# Tuning a minibinder against an adenine-specific DNA methyltransferase

The target is a site-specific DNA-methyltransferase (adenine-specific) from the Terrabacteria group, possibly a single domain of it: MTSETFKNSLNSLNPSINASIKLDDNLSPKPFVKWVGGKTQLLNQIKEFVPKKFNNYFEPFVGGGALFFSLTPKKAIINDTNEELISAYKCFLDDYKYNKLVDKLKEHESKHSKEYYYLIRNLDRFPDFDKMKDFERAARLIYLNKSCYNGLYRVNKSGFYNTPIGDKKNIKTFDPINFSMLKKYFSKAKIKIRNLDFSSCVKKAKKDDFVYFDPPYDIYPGQNNFIDYNSKKFNKEEQIRLRDVALELTKKGVKVMLSNHNTEFINEIYKDFNIHIIKAKRLINSNKNKRGEVEEVIITNY

The starting design is a minibinder of 75 residues: MRVDVNLNMVLSKEQIIQAGILALKYFFGEEAVYVRIERADKFDFFKFISKRNKIFLLYVYKKGGKQELMIVQVN

The predicted pose of the binder on its target:
């Protein structure tokens, strides 16, 4: 009724107007990039397992930060091994870098074309890429993320971004309202942003802290789907090393939550933890049987 | 609350202001007037103030002959 009445009133301004309306009652900061393993669709299920009380929050594989931004903790350490992602997060901690990031995103948006996309993508192939300013690397990452095919961060064996351009002719590199909320949140909260191994990230966690591990997921037996090169670097030995860190944290009285696939391997290495099965809709097709969902687990020591 | 209005065409400044007033009336329940363009965080917003002293910002995102009006209450 309200949307229909509004649309009718708009037509009085110009009969050719055709509008669609989106309402959002929850004004909290949201992820500014789409990231592999993002939890936006599972967020409500995951939040049911979050402890009612905790002191510091740790997210060693922060990625897009779906849970982090949903919780908006007053004190947190967020971490990822991806340098460009971390550079983007750090831009919200500093007024100068934030302003430069916004200016650069506007520039990329205005210059967007097929040719420009590949020019910007190929910057990582030149010797001086590692010396680019952090807000320039951040702006590149966000621009590529918003303009590439399916928002997929993907690199080849040499570490060079290789996702092709997406289908959109006009792109939106940032949401000004969300950026303002992000800047405000990072200005008020005590957020430390790290670019470390996950074990180093949680070294100072202590009793009553809460740690959420969202690592690259274990692979189902017989799964021969395309696997991102970065995901292959987090092999079964790394999954075990992560489990060992979770055990060390448990001995310290730290509350630990982890996400992973519901595989036999994951169930075995975490058999002494509490394992909860949840369902995800963004699923890898099984071979001939056409499965629509893959089960995930939430693993807790509390 | 946030309201996004996706439009199939580009509106004039006057039409954007009127659309904003309508959106504030129907979705926020507020009778408001346009005040000015106001810069915040390097973005230019259409600022509205309601009779109940609520403040609203409207951002216009233009894309390929279409517009998106993003409206939020800030107080």
């Amino acid at each position: 009724m309200t949307s229909e009445t509004f649309k009718n009133s708009l037509n009085s301004l110009n009969p050719s107007i055709n509008a669609s309306i989106k309402l959002d009652d929850n004004l909290s900061p949201k992820p500014f990039v789409k990231w592999v393993g993002g939890k936006t669709q599972l967020l409500n299920q995951i939040k049911e397992f979050v402890p009612k009380k905790f002191n510091n929050y740790f997210e060693p594989f922060v990625g897009g930060g779906a849970l982090f931004f949903s919780l908006t903790p007053k004190k947190a350490i967020i971490n990822d091994t991806n340098e460009e992602l971390i550079s983007a997060y750090k831009c919200f901690l500093d007024d100068y870098k934030y302003n430069k990031l916004v200016d650069k995103l506007k520039e990329h948006e205005s210059k967007h074309s097929k040719e420009y996309y590949y020019l910007i993508r190929n910057l990582d192939r030149f010797p001086d890429f590692d010396k680019m300013k952090d807000f320039e690397r951040a702006a590149r990452l966000i621009y590529l993320n918003k303009s590439c095919y399916n928002g997929l961060y993907r690199v080849n064996k040499s570490g060079f971004y290789n996702t092709p351009i997406g289908d959109k002719k006009n792109i939106k590199t940032f949401d000004p309202i969300n950026f303002s909320m992000l800047k405000k949140y990072f200005s008020k909260a005590k957020i430390k942003i790290r670019n470390l191994d996950f074990s180093s990230c949680v070294k100072k966690a202590k009793k009553d802290d809460f740690v959420y591990f969202d690592p690259p997921y274990d692979i189902y037996p017989g799964q021969n789907n395309f696997i991102d090169y970065n995901s292959k670097k987090f092999n079964k030995e790394e999954q075990i090393r992560l489990r060992d860190v979770a055990l060390e944290l448990t001995k310290k009285g730290v509350k630990v939550m982890l996400s992973n696939h519901n595989t036999e391997f994951i169930n075995e290495i975490y058999k002494d933890f509490n394992i909860h099965i949840i369902k995800a809709k963004r699923l890898i097709n099984s071979n001939k049987n056409k499965r629509g969902e893959v089960e995930e687990v939430i693993i807790t020591n509390y | 609350m946030r309201v996004d209005v996706n439009l199939n065409m580009v509106l004039s400044k006057e039409q954007i202001i009127q659309a904003g007033i309508l959106a504030l009336k129907y979705f926020f329940g507020e009778e408001a007037v346009y005040v000015r363009i106001e810069r915040a965080d390097k973005f230019d917003f259409f600022k509205f103030i309601s009779k109940r002293n609520k403040i609203f910002l409207l951002y216009v995102y233009k894309k390929g002959g279409k517009q998106e009006l993003m409206i939020v209450q800030v107080n």

Every structure and outcome here is a computer prediction, untested in the laboratory.

The site has two main parts. In one, the binder's first strand pairs with a target strand through backbone hydrogen bonds to S20, K22 and D24, while the binder's helix lies against target F6, S9 and L13. In the other, the binder's sheet and an adjoining loop cover a target helix bearing V102, K106 and E109, along with the target stretch from K172 to S180.

Each candidate is made from the best design so far, called the parent, and is compared with it.

## The first strand and the helix

The first candidate, V3E, is predicted to destabilize the complex severely. Binder V3 sits in the first strand and rests against target L23. With glutamate there, the binder has no reliable placement on the target. A likely reason is that valine suits both a strand and a leucine neighbour, whereas a carboxylate would give up water without finding a polar partner.

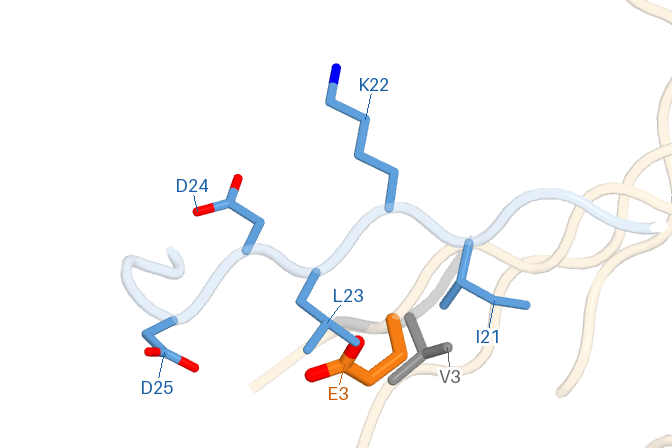
V3E laid onto the parent's pose near target K22, L23 and D24, with the old side chain in gray, the new one in orange and target residues in blue. Throughout, dashed lines are the polar contacts of just the one model drawn; the description keeps to bonds found in a majority of the models.

F28Y brings a predicted gain. Neither phenylalanine nor tyrosine at this position in the binder's helix keeps a consistent contact with the target. The differences appear elsewhere: binder D41 now meets target Y98 and binder F43 reaches target F179, while binder V72 leaves target L27. The added hydroxyl may act through the binder's own structure, but the contacts do not show how. F28Y is carried forward into the new parent.

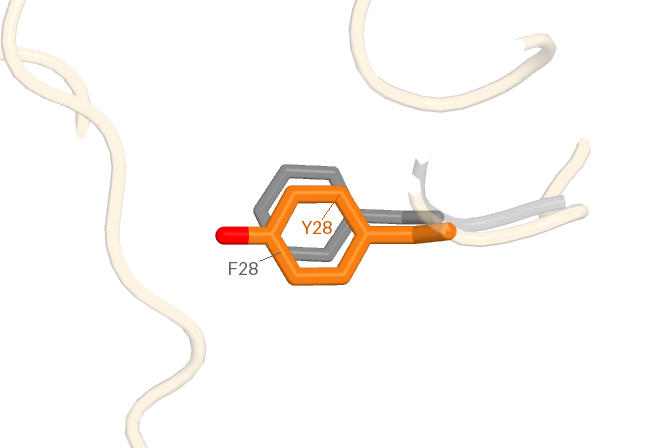
F28Y in the binder, with no target residue near enough to be drawn.

## The sheet face and its adjoining loop

Y61D gives a large predicted loss. In the parent, Y61 extends from the fourth strand to form a hydrogen bond with target E109 and to lie against target K172, F174 and P176. The candidate has no well-defined bound arrangement. Aspartate is probably too short to fill the ring's space, and it brings a negative charge toward E109, which is already negative.

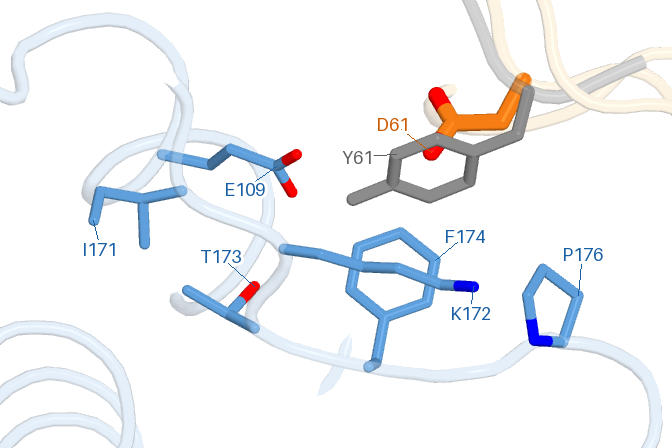
Y61D superimposed on the parent's pose, among target E109, K172, F174 and P176.

K42F leaves the predicted stability about where it was. Binder K42, in the loop before the third strand, touches target N99 and V102, forms a salt bridge with target D103 and makes a backbone hydrogen bond to target K106. Phenylalanine lies against N99, V102 and D103 but makes neither polar interaction, and binder D41 loses its contact with target Y98. The ring's broader surface may roughly repay what is given up. The parent keeps its lysine.

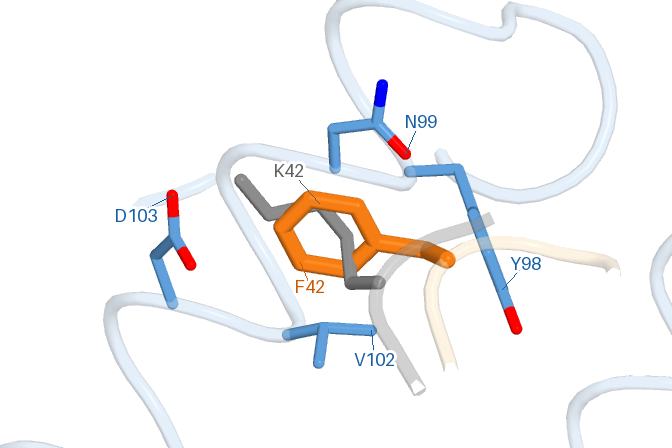
K42F beside target Y98, N99, V102 and D103.

With F43Y, the complex is predicted to be much less stable. Binder F43, on the third strand, nestles among target V102, K106, F174, P176 and F179. Tyrosine holds none of these contacts steadily, and the neighbouring loop suffers too: binder D41 parts from target Y98, and binder K42 from target V102. This largely nonpolar pocket seems to lack either the room or a hydrogen-bonding partner for a hydroxyl. The same chemical change that is favored at binder position 28 is costly here, so how conservative a mutation is depends on its surroundings.

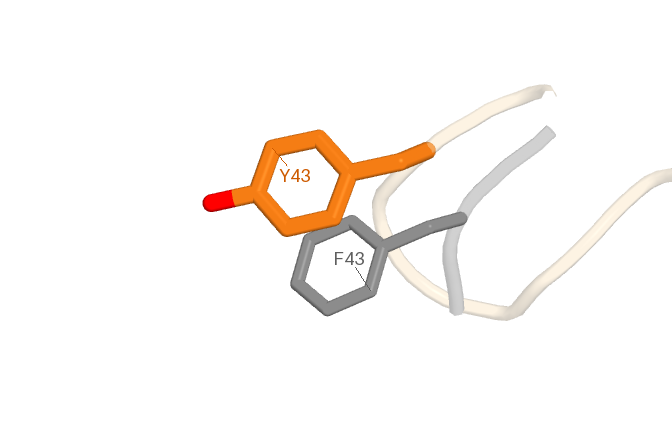
F43Y with the parent laid onto the candidate's pose, and no target residue close enough to appear.

## Across the strand pairing, helix and sheet

R2K+F27H is predicted to destabilize the complex strongly. Binder R2 pairs its backbone with target D24, forms a salt bridge with target D175 and leans on target I177, although it also lies near the like charge of target K172. Binder F27 reaches from the helix into a cluster of target T2, S3, F6, I21 and L23. No dependable pose emerges for the candidate. Lysine keeps the charge but has less reach, and histidine keeps a ring but is more polar. Either mutation, or both, could be responsible.

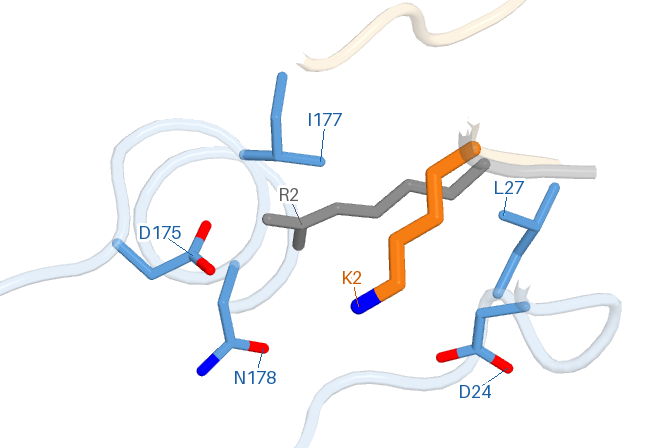
R2K placed on the parent's pose, near target D24, D175 and I177.

For Q15Y+L22N, the prediction is a heavy loss. Both positions are in the binder's helix, where Q15 only grazes target L13 and N14, while L22 sits against target F6, S9 and L13. The candidate's position on the target is left uncertain. Putting a polar amide against this mostly hydrophobic surface is the more obvious suspect, though the bulky tyrosine may contribute.

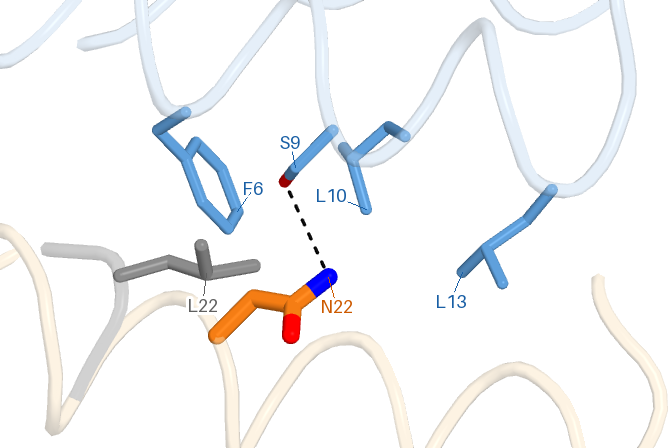
L22N facing target F6, S9, L10 and L13.

M1H+K42V makes no appreciable difference to predicted stability. Binder M1 brushes target D24, D25 and L27, and histidine settles against D25. Valine at binder position 42 touches target Y98, N99 and V102, giving up the salt bridge to D103 and the backbone hydrogen bond to K106. Together with K42F, this suggests that nonpolar contact can stand in for the lysine's polar interactions. Neither mutation is kept.

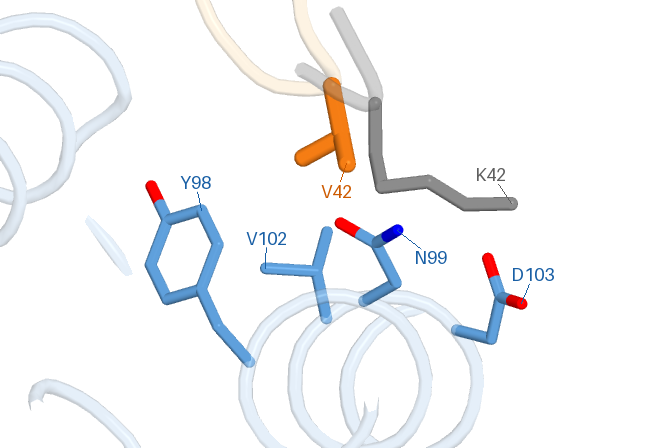
K42V next to target Y98, N99, V102 and D103.

L7Y+Y59Q produces a steep predicted loss. Binder L7, in the first strand, makes only glancing contact with target L10, I17, N18 and A19, while binder Y59, in the fourth, lies on target P176. The candidate finds no convincing way to dock. Aromatic rings fit well against proline, so glutamine may be a poor replacement at 59, and tyrosine may be too large at 7. The two effects cannot be separated here.

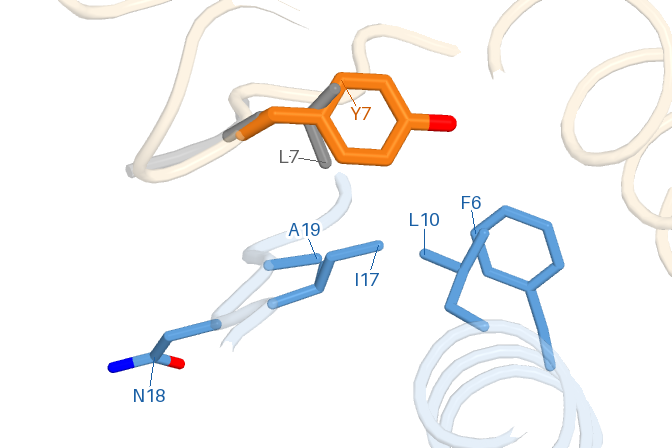
L7Y overlaid on the parent's pose, near target F6, L10, I17, N18 and A19.

R2M+D41A is also predicted to destabilize the complex greatly. Methionine at binder position 2 preserves the backbone hydrogen bond with target D24 and touches target L27, but the salt bridge to D175 and the contact with I177 disappear. In the binder's loop, alanine at 41 gives up target Y98 and only skims target E109. Keeping the backbone bond is evidently not enough. The missing salt bridge is a plausible cause, but so is the altered loop.

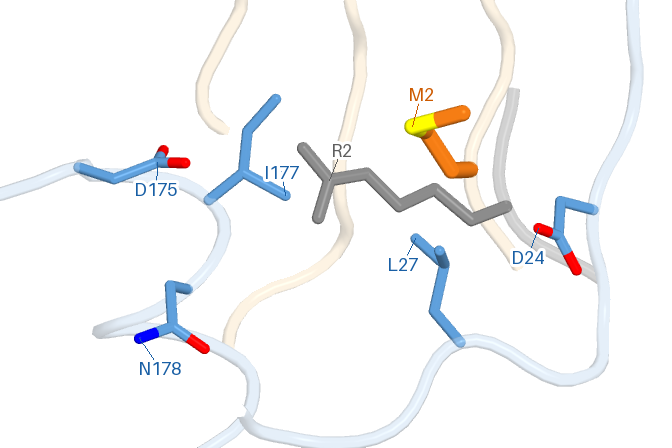
R2M among target D24, L27, D175 and I177.

F27Q+Y59L leads to a major predicted loss. It removes a ring from each part of the interface: binder F27 from the cluster around target F6, I21 and L23, and binder Y59 from target P176. No clear binding mode remains. Glutamine is probably too polar for the first site, and leucine, though hydrophobic, may not reproduce a flat ring's fit at the second. This agrees with the earlier mutations at both positions, although neither has been changed alone.

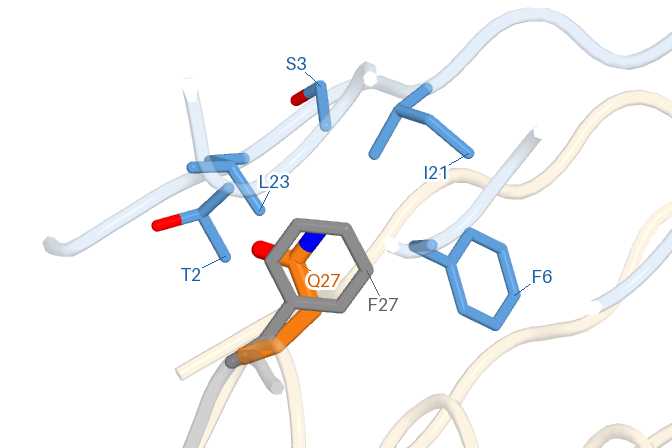
F27Q set onto the parent's pose, with target T2, S3, F6, I21 and L23.

With F43N+E68M, predicted stability falls sharply. In the parent, F43 fills the pocket lined by target V102, F174, P176 and F179, and binder E68, on the fifth strand, forms a salt bridge with target K172. The candidate cannot be placed with any certainty. Asparagine is small and polar, and methionine has no charge to offer the lysine. Given the result for F43Y, the pocket mutation might be sufficient by itself.

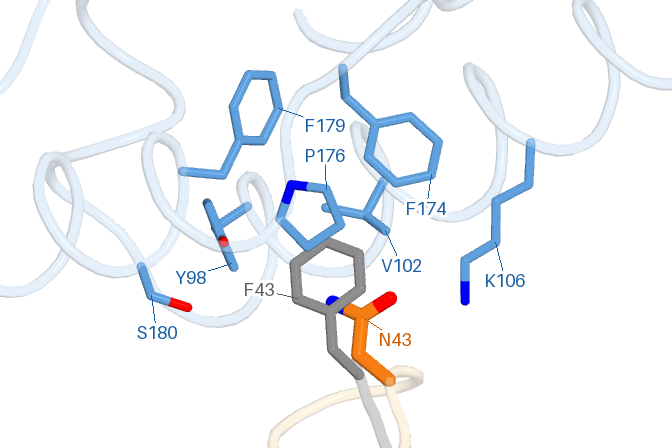
F43N laid onto the parent's pose, surrounded by target V102, K106, F174, P176 and F179.

A23R+D41V carries a large predicted loss. Binder A23 sits in the helix directly against target F6, and binder D41 touches target Y98. Again the prediction yields no trustworthy pose. A long, charged arginine probably cannot fit where a methyl group meets an aromatic ring, though the branched valine may also disturb the loop.

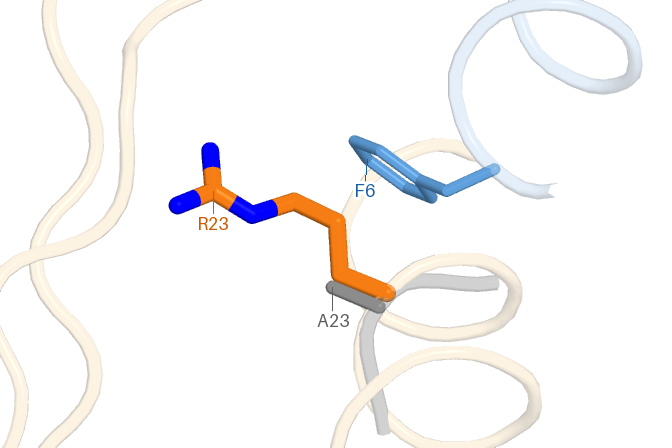
A23R superimposed on the parent's pose, opposite target F6.

## The strands around target K172 and P176

L57R+M70Q is predicted to stabilize the complex. Binder L57, in the fourth strand, has no lasting target contact, and arginine there just reaches target S180. Binder M70, in the fifth, rests on target K172 and P176, whereas glutamine only brushes these and target D175 and I177. Contacts grow elsewhere: binder D41 makes a backbone hydrogen bond to target Y98, binder Y59 meets target I177, and binder Y61 forms a hydrogen bond with the backbone of target I171. The sheet may be seated better, but neither mutation can be credited alone. Both join F28Y in the new parent.

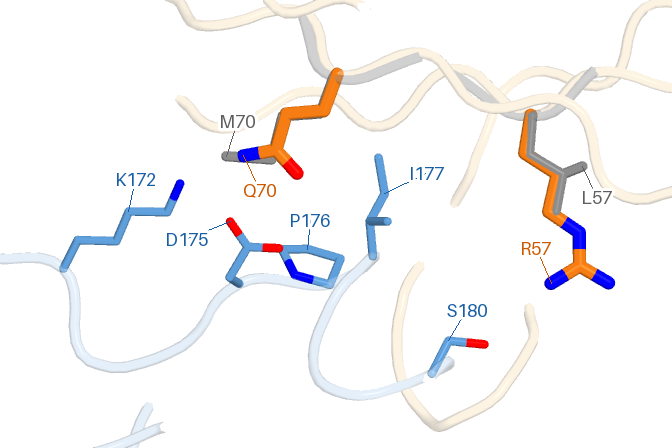
L57R+M70Q near target K172, D175, P176, I177 and S180.

D4L+E68R results in a severe predicted loss. Leucine at binder position 4 retains the backbone hydrogen bond with target K22 and adds side-chain contact with it. Arginine at binder position 68 loses the salt bridge to target K172 and finds no stable replacement. Other contacts shift, with binder R2 gaining a salt bridge to target D24 and moving away from K172, and binder Y61 gaining contacts with target D175 and P176. Meanwhile binder L22 leaves target L13, and binder D41 loses its hydrogen bond to target Y98. Reversing the charge opposite K172 is the likeliest cause, though it is not tested alone. New contacts by themselves do not guarantee a better design.

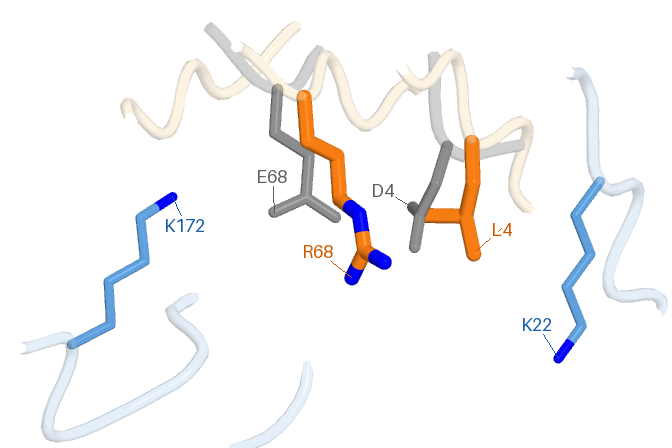
D4L+E68R with target K22 and K172.

V33S+Q70M yields a predicted gain. Binder position 33, in the second strand, has no persistent target contact as either valine or serine. Position 70 returns to methionine, replacing glutamine's light touches with firmer contact on target P176. A flexible nonpolar side chain suits the proline ring and may explain the gain, but an indirect effect of serine cannot be excluded. Both mutations are kept.

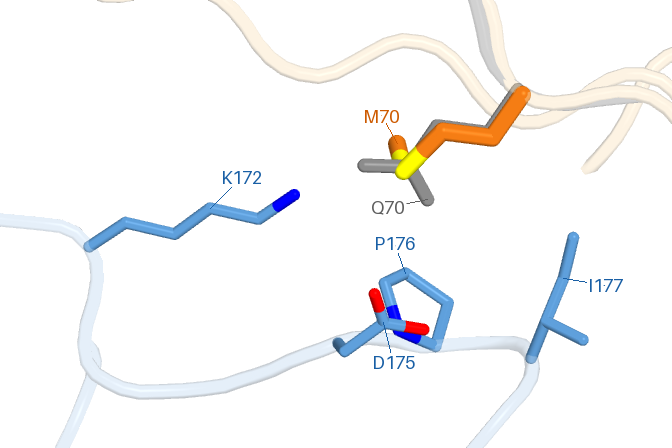
Q70M beside target K172, D175, P176 and I177.

## The whole interface

That last candidate is the best overall, with this sequence: MRVDVNLNMVLSKEQIIQAGILALKYFYGEEASYVRIERADKFDFFKFISKRNKIFRLYVYKKGGKQELMIVQVN

It differs from the start by F28Y+V33S+L57R, since position 70 is methionine again. The predicted gain over the start is large, and the modelled interface is well defined. None of the three changed residues makes a firm target contact, so their influence is probably indirect.

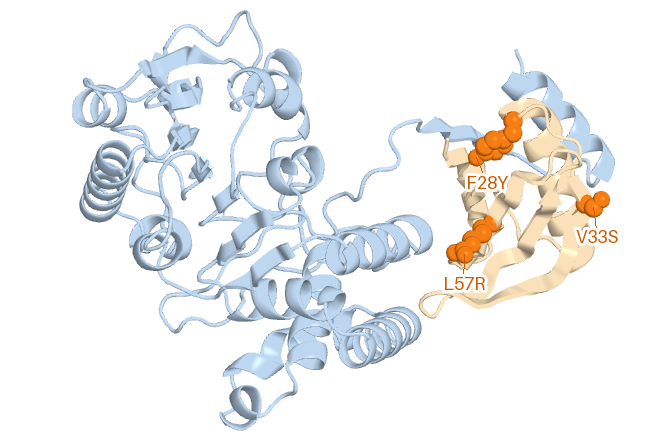
The final complex, with the target in pale blue, the binder in pale orange and the side chains that differ from the start as orange spheres.

Along the target's N-terminal helix and strand, the predictions favor backbone pairing backed by nonpolar side chains. Binder V3 against target L23 has direct support from a single mutation. Paired mutations suggest keeping a hydrophobic L22, a small A23 and an aromatic F27 on the binder around target F6, and binder R2 within reach of target D175.

On the other part of the site, they most clearly favor phenylalanine at binder position 43 and tyrosine at 61. With less certainty, they favor binder Y59 and M70 over target P176, and an acidic residue at binder position 68 opposite target K172. Binder position 42 is permissive, accepting lysine, phenylalanine or valine, and binder Y28, S33 and R57 are worth retaining as a set. The changes to avoid are those that put polar or charged groups into nonpolar contacts, add bulk where the fit is close, shorten the contacting aromatic side chains, or set a like charge against target E109 or K172.